The target is the UPF0250 protein AMJ58_02220, from an unclassified member of the Gammaproteobacteria.

Target sequence: MSGHDDLFEFPCEFPIKVMGHDTEAFRSLTLAIVERHAGPLPATRISQRSSSRGRFLSMTYTITAQSRDQLDDIYRELSASGVVLVAL

The binder is a 118-residue nanobody, numbered sequentially along its chain rather than by an antibody scheme.

Starting sequence: EVQLVESGGGLVQAGGSLRLSCAASGSISGINSMRWYRQAPGKQRELVASIFSGGLTTYVDSVKGRFTISRDNAENTLYLQMNSLKPEDTAVYYCWDLQDFENEIHYWGQGTQVTVSS

Co-folded model of the target and the binder:
């Protein structure tokens, strides 16, 4: 997902969506990264969806984003994690 | 249907440079993320570089500062510029793309050989 800072008013609800192989490392690391920057997320802010044969997993973490810088930092760390195939 | 075709490999002396291309053909509805991998004989395929839809790039430590991944969306082509090549970079290089998450549609290229002589 590409952000256009001039299109967002902060704070705002922002659904961070990542896709990877369905592994414990993908689930735990992506959650840890998001929570480090945005604080603990209740289960109602976390959703997941498996691909049709279970090869891939999509995690959606809905945060109250405080700034463009916060989002950029989250996406940078997710991308550098090694477990994220797609970040939207 | 999408096909990925790598090119630009070859034999090069240590310290040299190569530019790999991965051309995507067929009906492209969007490329979400593309990656370069490599596989040396007798070893597992390993990630080399990734480029994400937002333009962010990442690299394995052994190639940082030497390799650059880039994408030309108008040409549907992914590139890997490889500078300061070392014998350890000898491998078959593959590109990879995830086109459709729900239906698990992803593509590998056929690979291009890179051989770095000392």
């Amino acid at each position: 997902m590409s952000g256009h800072d001039d299109l967002f008013e902060f704070p705002c609800e922002f659904p961070i969506k990542v896709m990877g192989h369905d592994t414990e490392a993908f689930r735990s690391l992506t959650l840890a990264i998001v929570e480090r920057h945005a604080g603990p997320l209740p289960a109602t802010r976390i959703s997941q969806r498996s691909s049709s044969r279970g090869r891939f997993l999509s995690m959606t973490y809905t945060i109250t984003a405080q700034s463009r810088d916060q989002l950029d930092d989250i996406y940078r760390e997710l991308s550098a994690s090694g477990v994220v195939l797609v970040a939207l | 249907e999408v096909q990925l075709v790598e090119s630009g490999g070859g034999l090069v002396q240590a310290g040299g440079s190569l530019r790999l291309s991965c051309a995507a053909s067929g009906s492209i509805s969007g490329i979400n993320s593309m990656r370069w991998y490599r596989q040396a004989p007798g070893k597992q395929r390993e990630l080399v570089a990734s480029i994400f839809s937002g333009g962010l790039t990442t690299y394995v430590d052994s190639v940082k500062g030497r390799f650059t991944i880039s994408r030309d969306n108008a040409e549907n082509t992914l590139y890997l510029q490889m500078n300061s090549l070392k014998p350890e970079d000898t491998a078959v290089y593959y590109c990879w793309d995830l086109q459709d998450f729900e239906n698990e549609i992803h593509y590998w290229g056929q690979g291009t050989q890179v051989t770095v002589s000392s």

The site on the target includes a helix bearing D72, Y75, R76, S79 and A80, and a loop from G82 to V84 that leads into a strand bearing L85 and V86. Other strands contribute M19, R49, F56 and S58, alongside a polar, arginine-containing loop from S51 to R55.

All structures and effects described here come from a computational model and remain unverified by experiment. Each mutant is compared with the parent sequence, meaning the best design at that point.

## Mutant 1: N32L and L98Q

Binder N32, in CDR1, rests against target V86, and L98, in CDR3, against target F56. Modeling suggests that, upon N32L and L98Q, the binder loses affinity for the target. No reliable pose emerges, and the parent sequence stays. Glutamine may be a poor partner for the aromatic ring, but the two substitutions cannot be judged separately.

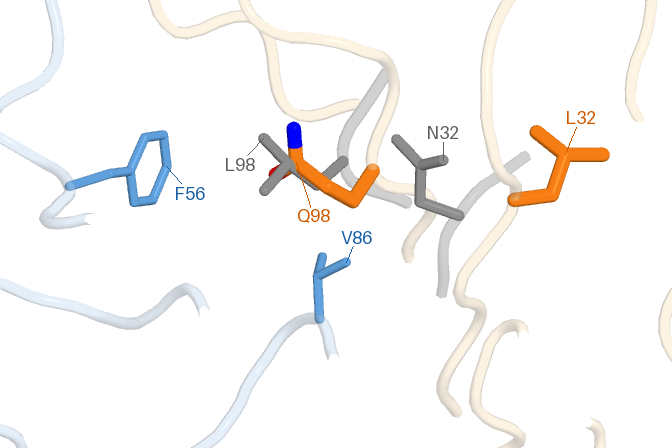
L98Q and N32L are overlaid on the parent's pose near target F56 and V86, with old side chains in gray, new ones in orange and target residues in blue. These views use one predicted model apiece and draw its polar contacts as dashes; the text counts only contacts that most of the models share.

## Mutant 2: R35E and L56F

Binder R35, in CDR1, hydrogen-bonds to the backbone of target V84 and lies against L85, while L56, in CDR2, touches target S79. Together, R35E and L56F are expected to lower affinity for the target. The model cannot place this mutant with confidence, and neither substitution is kept. Glutamate cannot donate a hydrogen bond as arginine does, although the bulkier F56 of the binder could also be responsible.

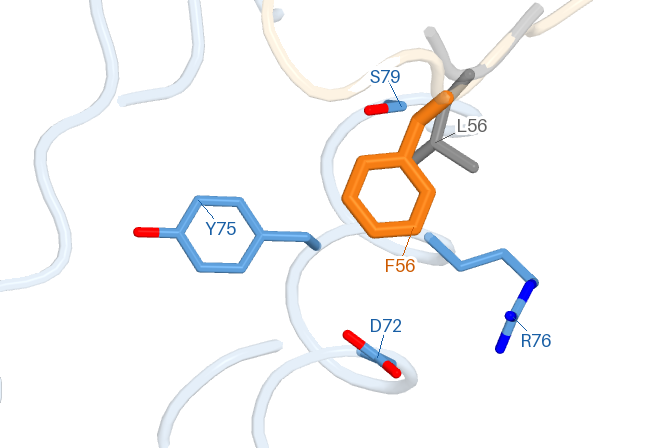
L56F is shown beside target D72, Y75, R76 and S79.

## Mutant 3: F52A

Binder F52, in CDR2, nestles against target S79, V84 and L85. With the parent sequence as the baseline, F52A lowers predicted affinity. The binding orientation becomes uncertain, so F52 is retained. A methyl group probably cannot cover the largely nonpolar patch that the ring occupies.

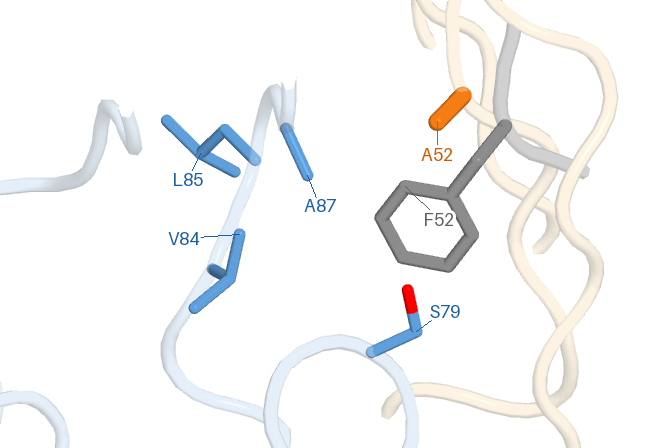
F52A is shown with target S79, V84, L85 and A87.

## Mutant 4: F52M and E102M

Here F52M replaces the same ring, and E102M replaces a CDR3 glutamate that forms a salt bridge with target R49 and uses its backbone to hydrogen-bond to target S52. Predicted affinity after the two substitutions is reduced. No dependable complex is obtained, and both are discarded. Methionine has neither the flat face of phenylalanine nor the charge of glutamate, and either loss could matter.

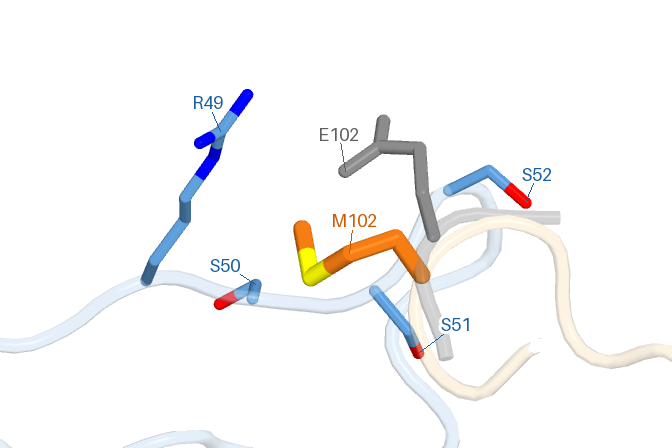
E102M is shown next to target R49, S50, S51 and S52.

## Mutant 5: L98P

L98P alters the CDR3 leucine that leans on target F56. Following this substitution, the complex is predicted to be less stable. The model finds no convincing arrangement, and leucine stays. Proline has a shorter reach and restricts the backbone, so it may both lose the contact and distort CDR3.

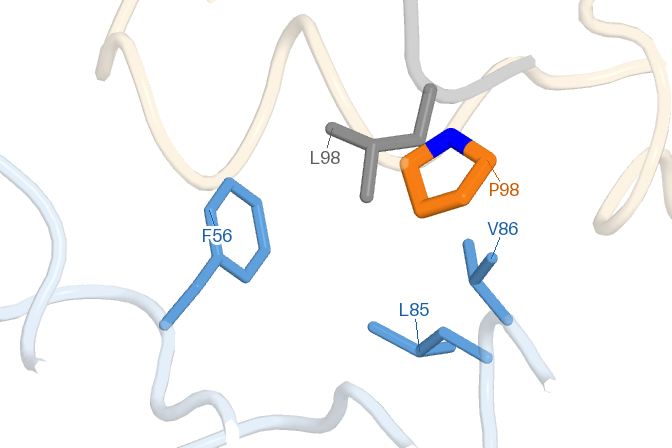
L98P is superimposed on the parent's pose near target F56, L85 and V86.

## Mutant 6: L56I and E104D

Binder L56 touches target S79. Binder E104, in CDR3, hydrogen-bonds to target S51 and the backbone of R53, G54 and R55, and also lies against F56. Modeling suggests that, upon L56I and E104D, the binder loses affinity. The pose is unresolved and the parent sequence stands. Both substitutions are conservative, but aspartate is one methylene shorter than glutamate and may fit the target loop less well.

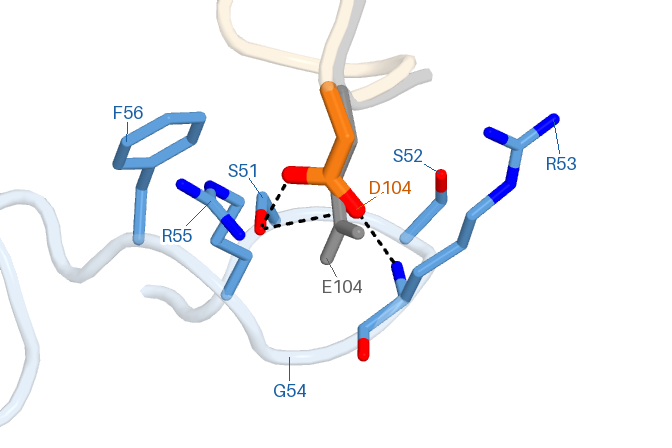
E104D is shown against the target segment from S51 to F56.

## Mutant 7: L56R and T58A

In CDR2, binder L56 contacts target S79, and T58 contacts S79 and A80. L56R with T58A is expected to raise affinity greatly, and this mutant becomes the parent sequence.

Binder R56 extends along the target helix to Y75, R76 and S79, whereas A58 only grazes S79 and A80. Elsewhere, binder F101 loses contact with target R49. The long arginine may cover the helix better, and alanine may relieve crowding beside it, but neither is tested alone.

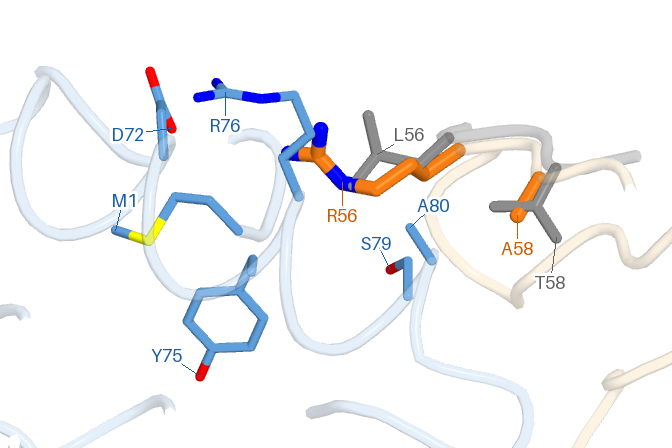
L56R and T58A are shown with target D72, Y75, R76, S79 and A80.

## Mutant 8: R56L and E104D

Binder R56 lies along target Y75, R76 and S79. Binder E104 keeps its hydrogen bonds to the target loop and, in this parent, forms salt bridges with R53 and R55. Against that baseline, R56L with E104D sharply lowers predicted affinity. The mutant has no trustworthy pose and is set aside. Shortening both side chains plausibly loosens the hold on the helix and the loop at once.

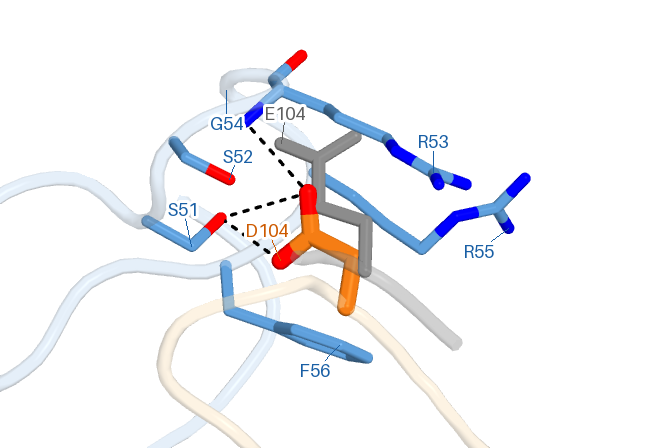
E104D is shown among target S51, S52, R53, G54, R55 and F56.

## Mutant 9: H106D

Binder H106, in CDR3, sits against target F56. Predicted affinity after H106D is improved, and the substitution is carried forward.

D106 exchanges the ring contact for a salt bridge with target R55, while binder F101 slips away from target S50. A negative charge probably complements this arginine-bearing loop better than a mostly neutral histidine does.

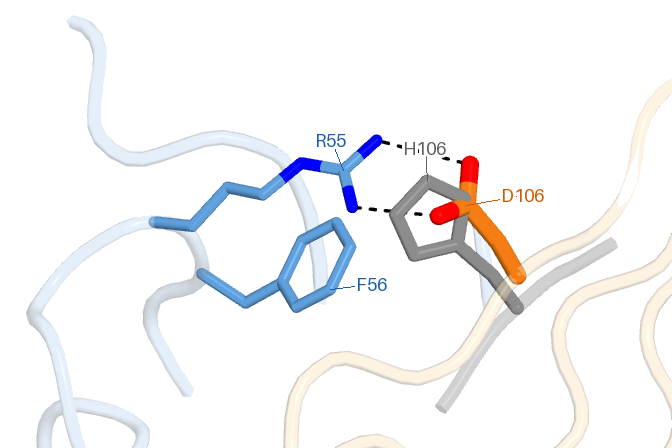
H106D is shown beside target R55 and F56.

## Mutant 10: E104R

Binder E104 hydrogen-bonds to target S51 and the loop backbone, and pairs with R53. Following E104R, the modeled complex is much less stable. No credible docking arrangement remains, so glutamate is kept. Arginine cannot accept the same hydrogen bonds, and it is probably repelled by target R53 and R55.

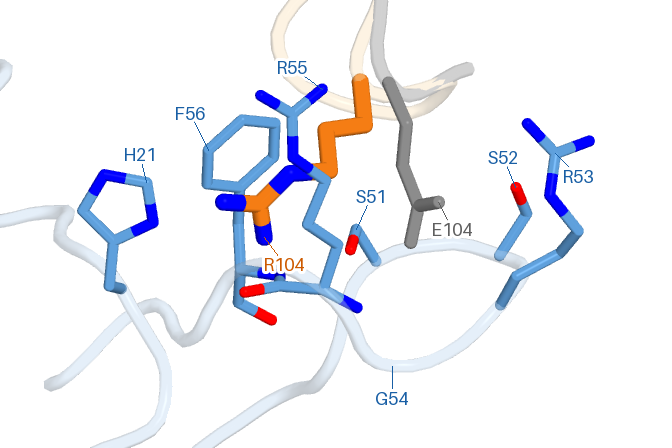
E104R is laid onto the parent's pose near target H21 and the segment from S51 to F56.

## Mutant 11: F101W

Binder F101, in CDR3, lies across target M19, S51, F56, L57 and S58. Modeling suggests that, upon F101W, the binder gains affinity, and tryptophan enters the parent sequence.

W101 meets the same target residues except L57. The gain therefore does not come from new partners, but may reflect the larger ring covering this part of the sheet more fully.

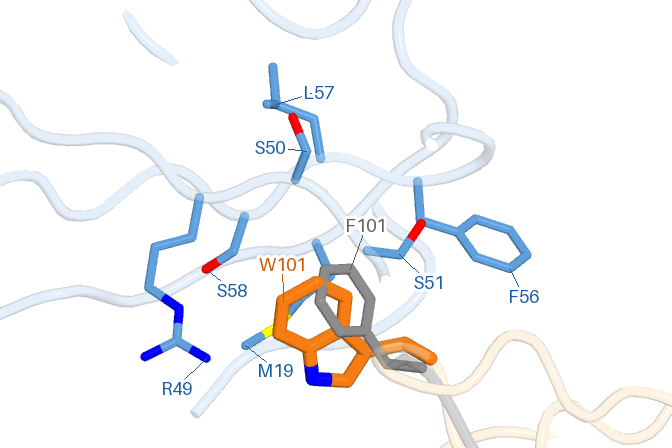
F101W is shown with target M19, R49, S51, F56, L57 and S58.

## Mutant 12: S53Q

Binder S53, in CDR2, has no persistent contact with the target. S53Q is expected to leave affinity about the same, and the parent sequence is unchanged. The longer glutamine just brushes target L88, apparently too lightly to matter.

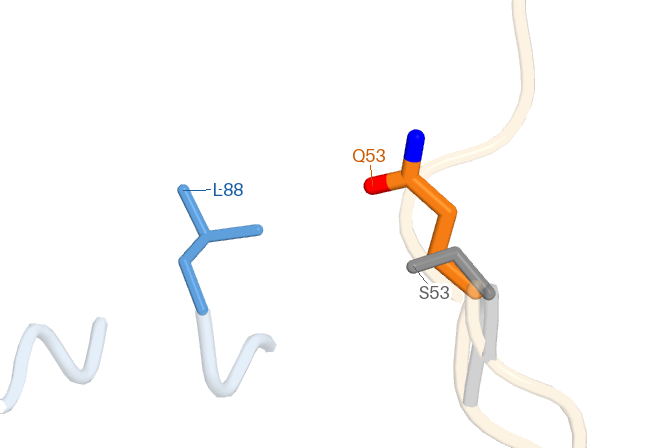
S53Q is shown near target L88.

## Mutant 13: I105L

Binder I105 lies between the two acidic CDR3 residues E104 and D106, but makes no lasting target contact. Relative to the parent sequence, I105L keeps predicted affinity near baseline, and it is not adopted here. Leucine also stays clear of the target, consistent with a neutral exchange of similar side chains.

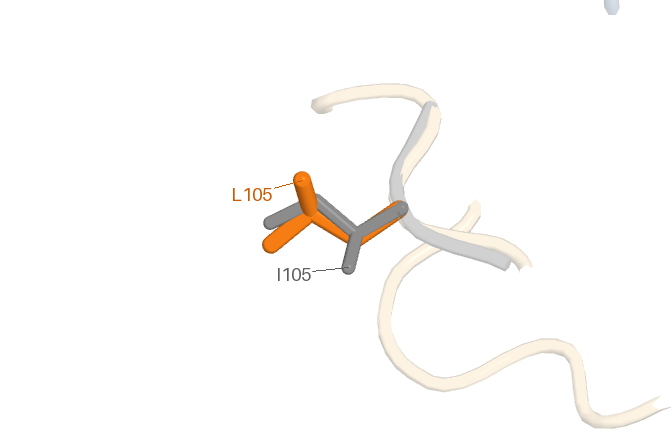
I105L is shown with no target residue close enough to draw.

## Mutant 14: W101F and E104D

Binder W101 covers target M19, S51, F56 and S58, and E104 hydrogen-bonds into the adjacent target loop. Predicted affinity after W101F and E104D is greatly reduced, and the parent sequence is retained.

F101 touches the same residues and regains target L57. D104 hydrogen-bonds to target S51, S52 and the loop backbone, but no longer to G54. Framework L47 of the binder also loses its contact with target G82. Restoring phenylalanine undoes the gain of mutant 11, and the size of the loss suggests that aspartate adds a cost of its own, although it is never tested alone.

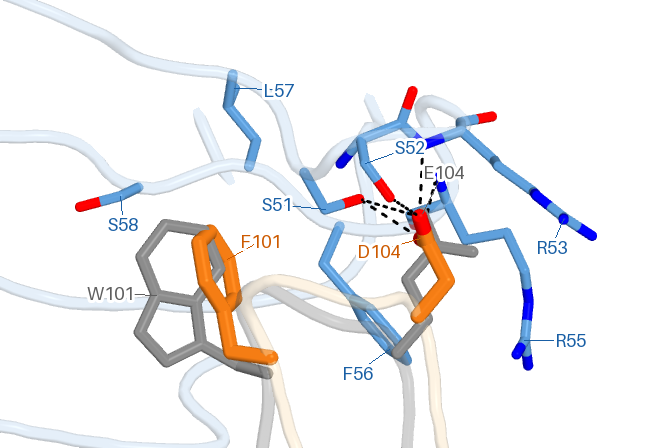
E104D and W101F are shown with target S51, S52, R53, R55, F56, L57 and S58.

## Mutant 15: W101T

W101T places a small, polar side chain where the binder's tryptophan spans target M19, S51, F56 and S58. Following this substitution, the complex is predicted to be far less stable, so W101 stays.

T101 reaches only target M19. Farther away, binder R35 stops packing against target L85, and binder L47 separates from G82. The order tryptophan, phenylalanine, threonine suggests that a broad ring here helps seat the whole nanobody.

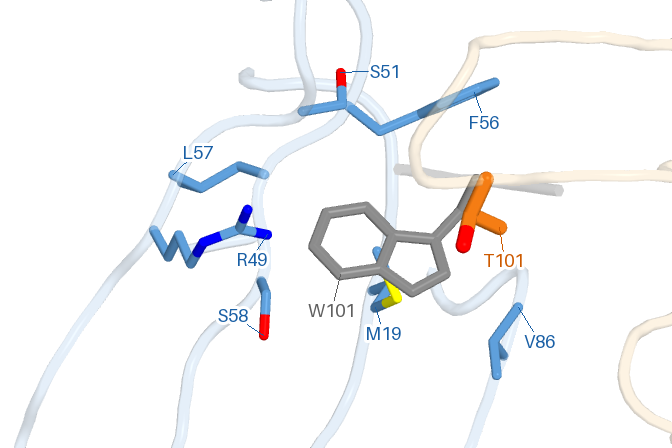
W101T is shown with target M19, R49, S51, F56, S58 and V86.

## Mutant 16: I31F and I105L

Neither binder I31, in CDR1, nor I105, in CDR3, touches the target consistently. Modeling suggests that, upon I31F and I105L, the binder gains affinity, and both are carried forward.

The new side chains also make no stable target contact. However, binder R56 gains a salt bridge with target D72 while leaving S79, and W101 reaches target V86. Because I105L alone is neutral, the gain probably requires F31, by itself or with L105. The effect seems indirect, and the contacts do not reveal its mechanism.

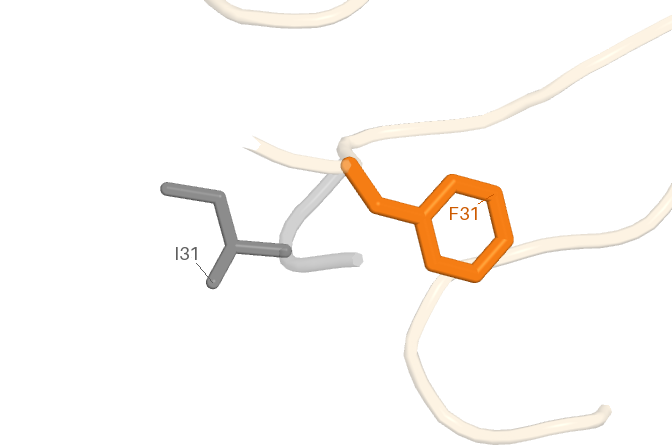
I31F is shown with no target residue within drawing range.

## The resulting design

Mutant 16 is the best design overall, carrying I31F, L56R, T58A, F101W, I105L and H106D. Its interface is modeled with confidence, and its predicted binding is far better than that of the starting sequence.

Final sequence: EVQLVESGGGLVQAGGSLRLSCAASGSISGFNSMRWYRQAPGKQRELVASIFSGGRTAYVDSVKGRFTISRDNAENTLYLQMNSLKPEDTAVYYCWDLQDWENELDYWGQGTQVTVSS

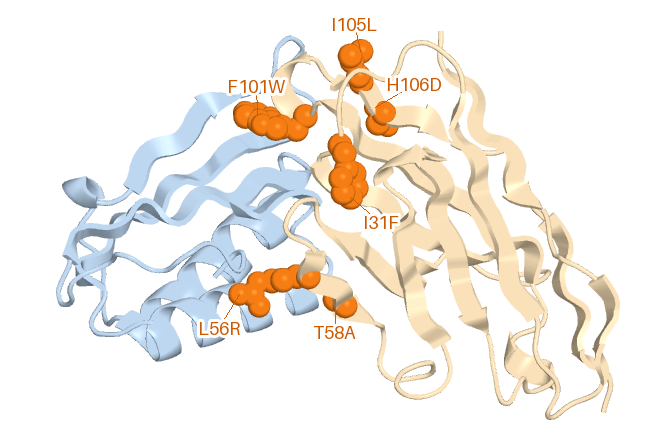
The final complex is shown with the target in pale blue, the binder in pale orange and side chains that differ from the start as orange spheres.

## What the target favors

The predictions favor acidic CDR3 residues around the target's arginines. Binder E102 pairs with R49, E104 with R53 and the loop backbone, and D106 with R55. Next to them, a large aromatic residue at binder position 101, with tryptophan the best of those tried, covers target M19, S51 and S58.

Around target V84, L85 and F56, the favored design keeps the nonpolar binder residues F52, W96 and L98, with S33 and R35 hydrogen-bonding to the target backbone. Facing the helix, it combines a long, positive R56, which reaches target D72 and Y75, with a small A58. Binder F31 may help indirectly.

The predictions argue against a positive charge at binder position 104, small side chains at 52 or 101, and proline at 98. Aspartate at 104 is also suspect, since every mutant carrying it fares worse than its parent sequence.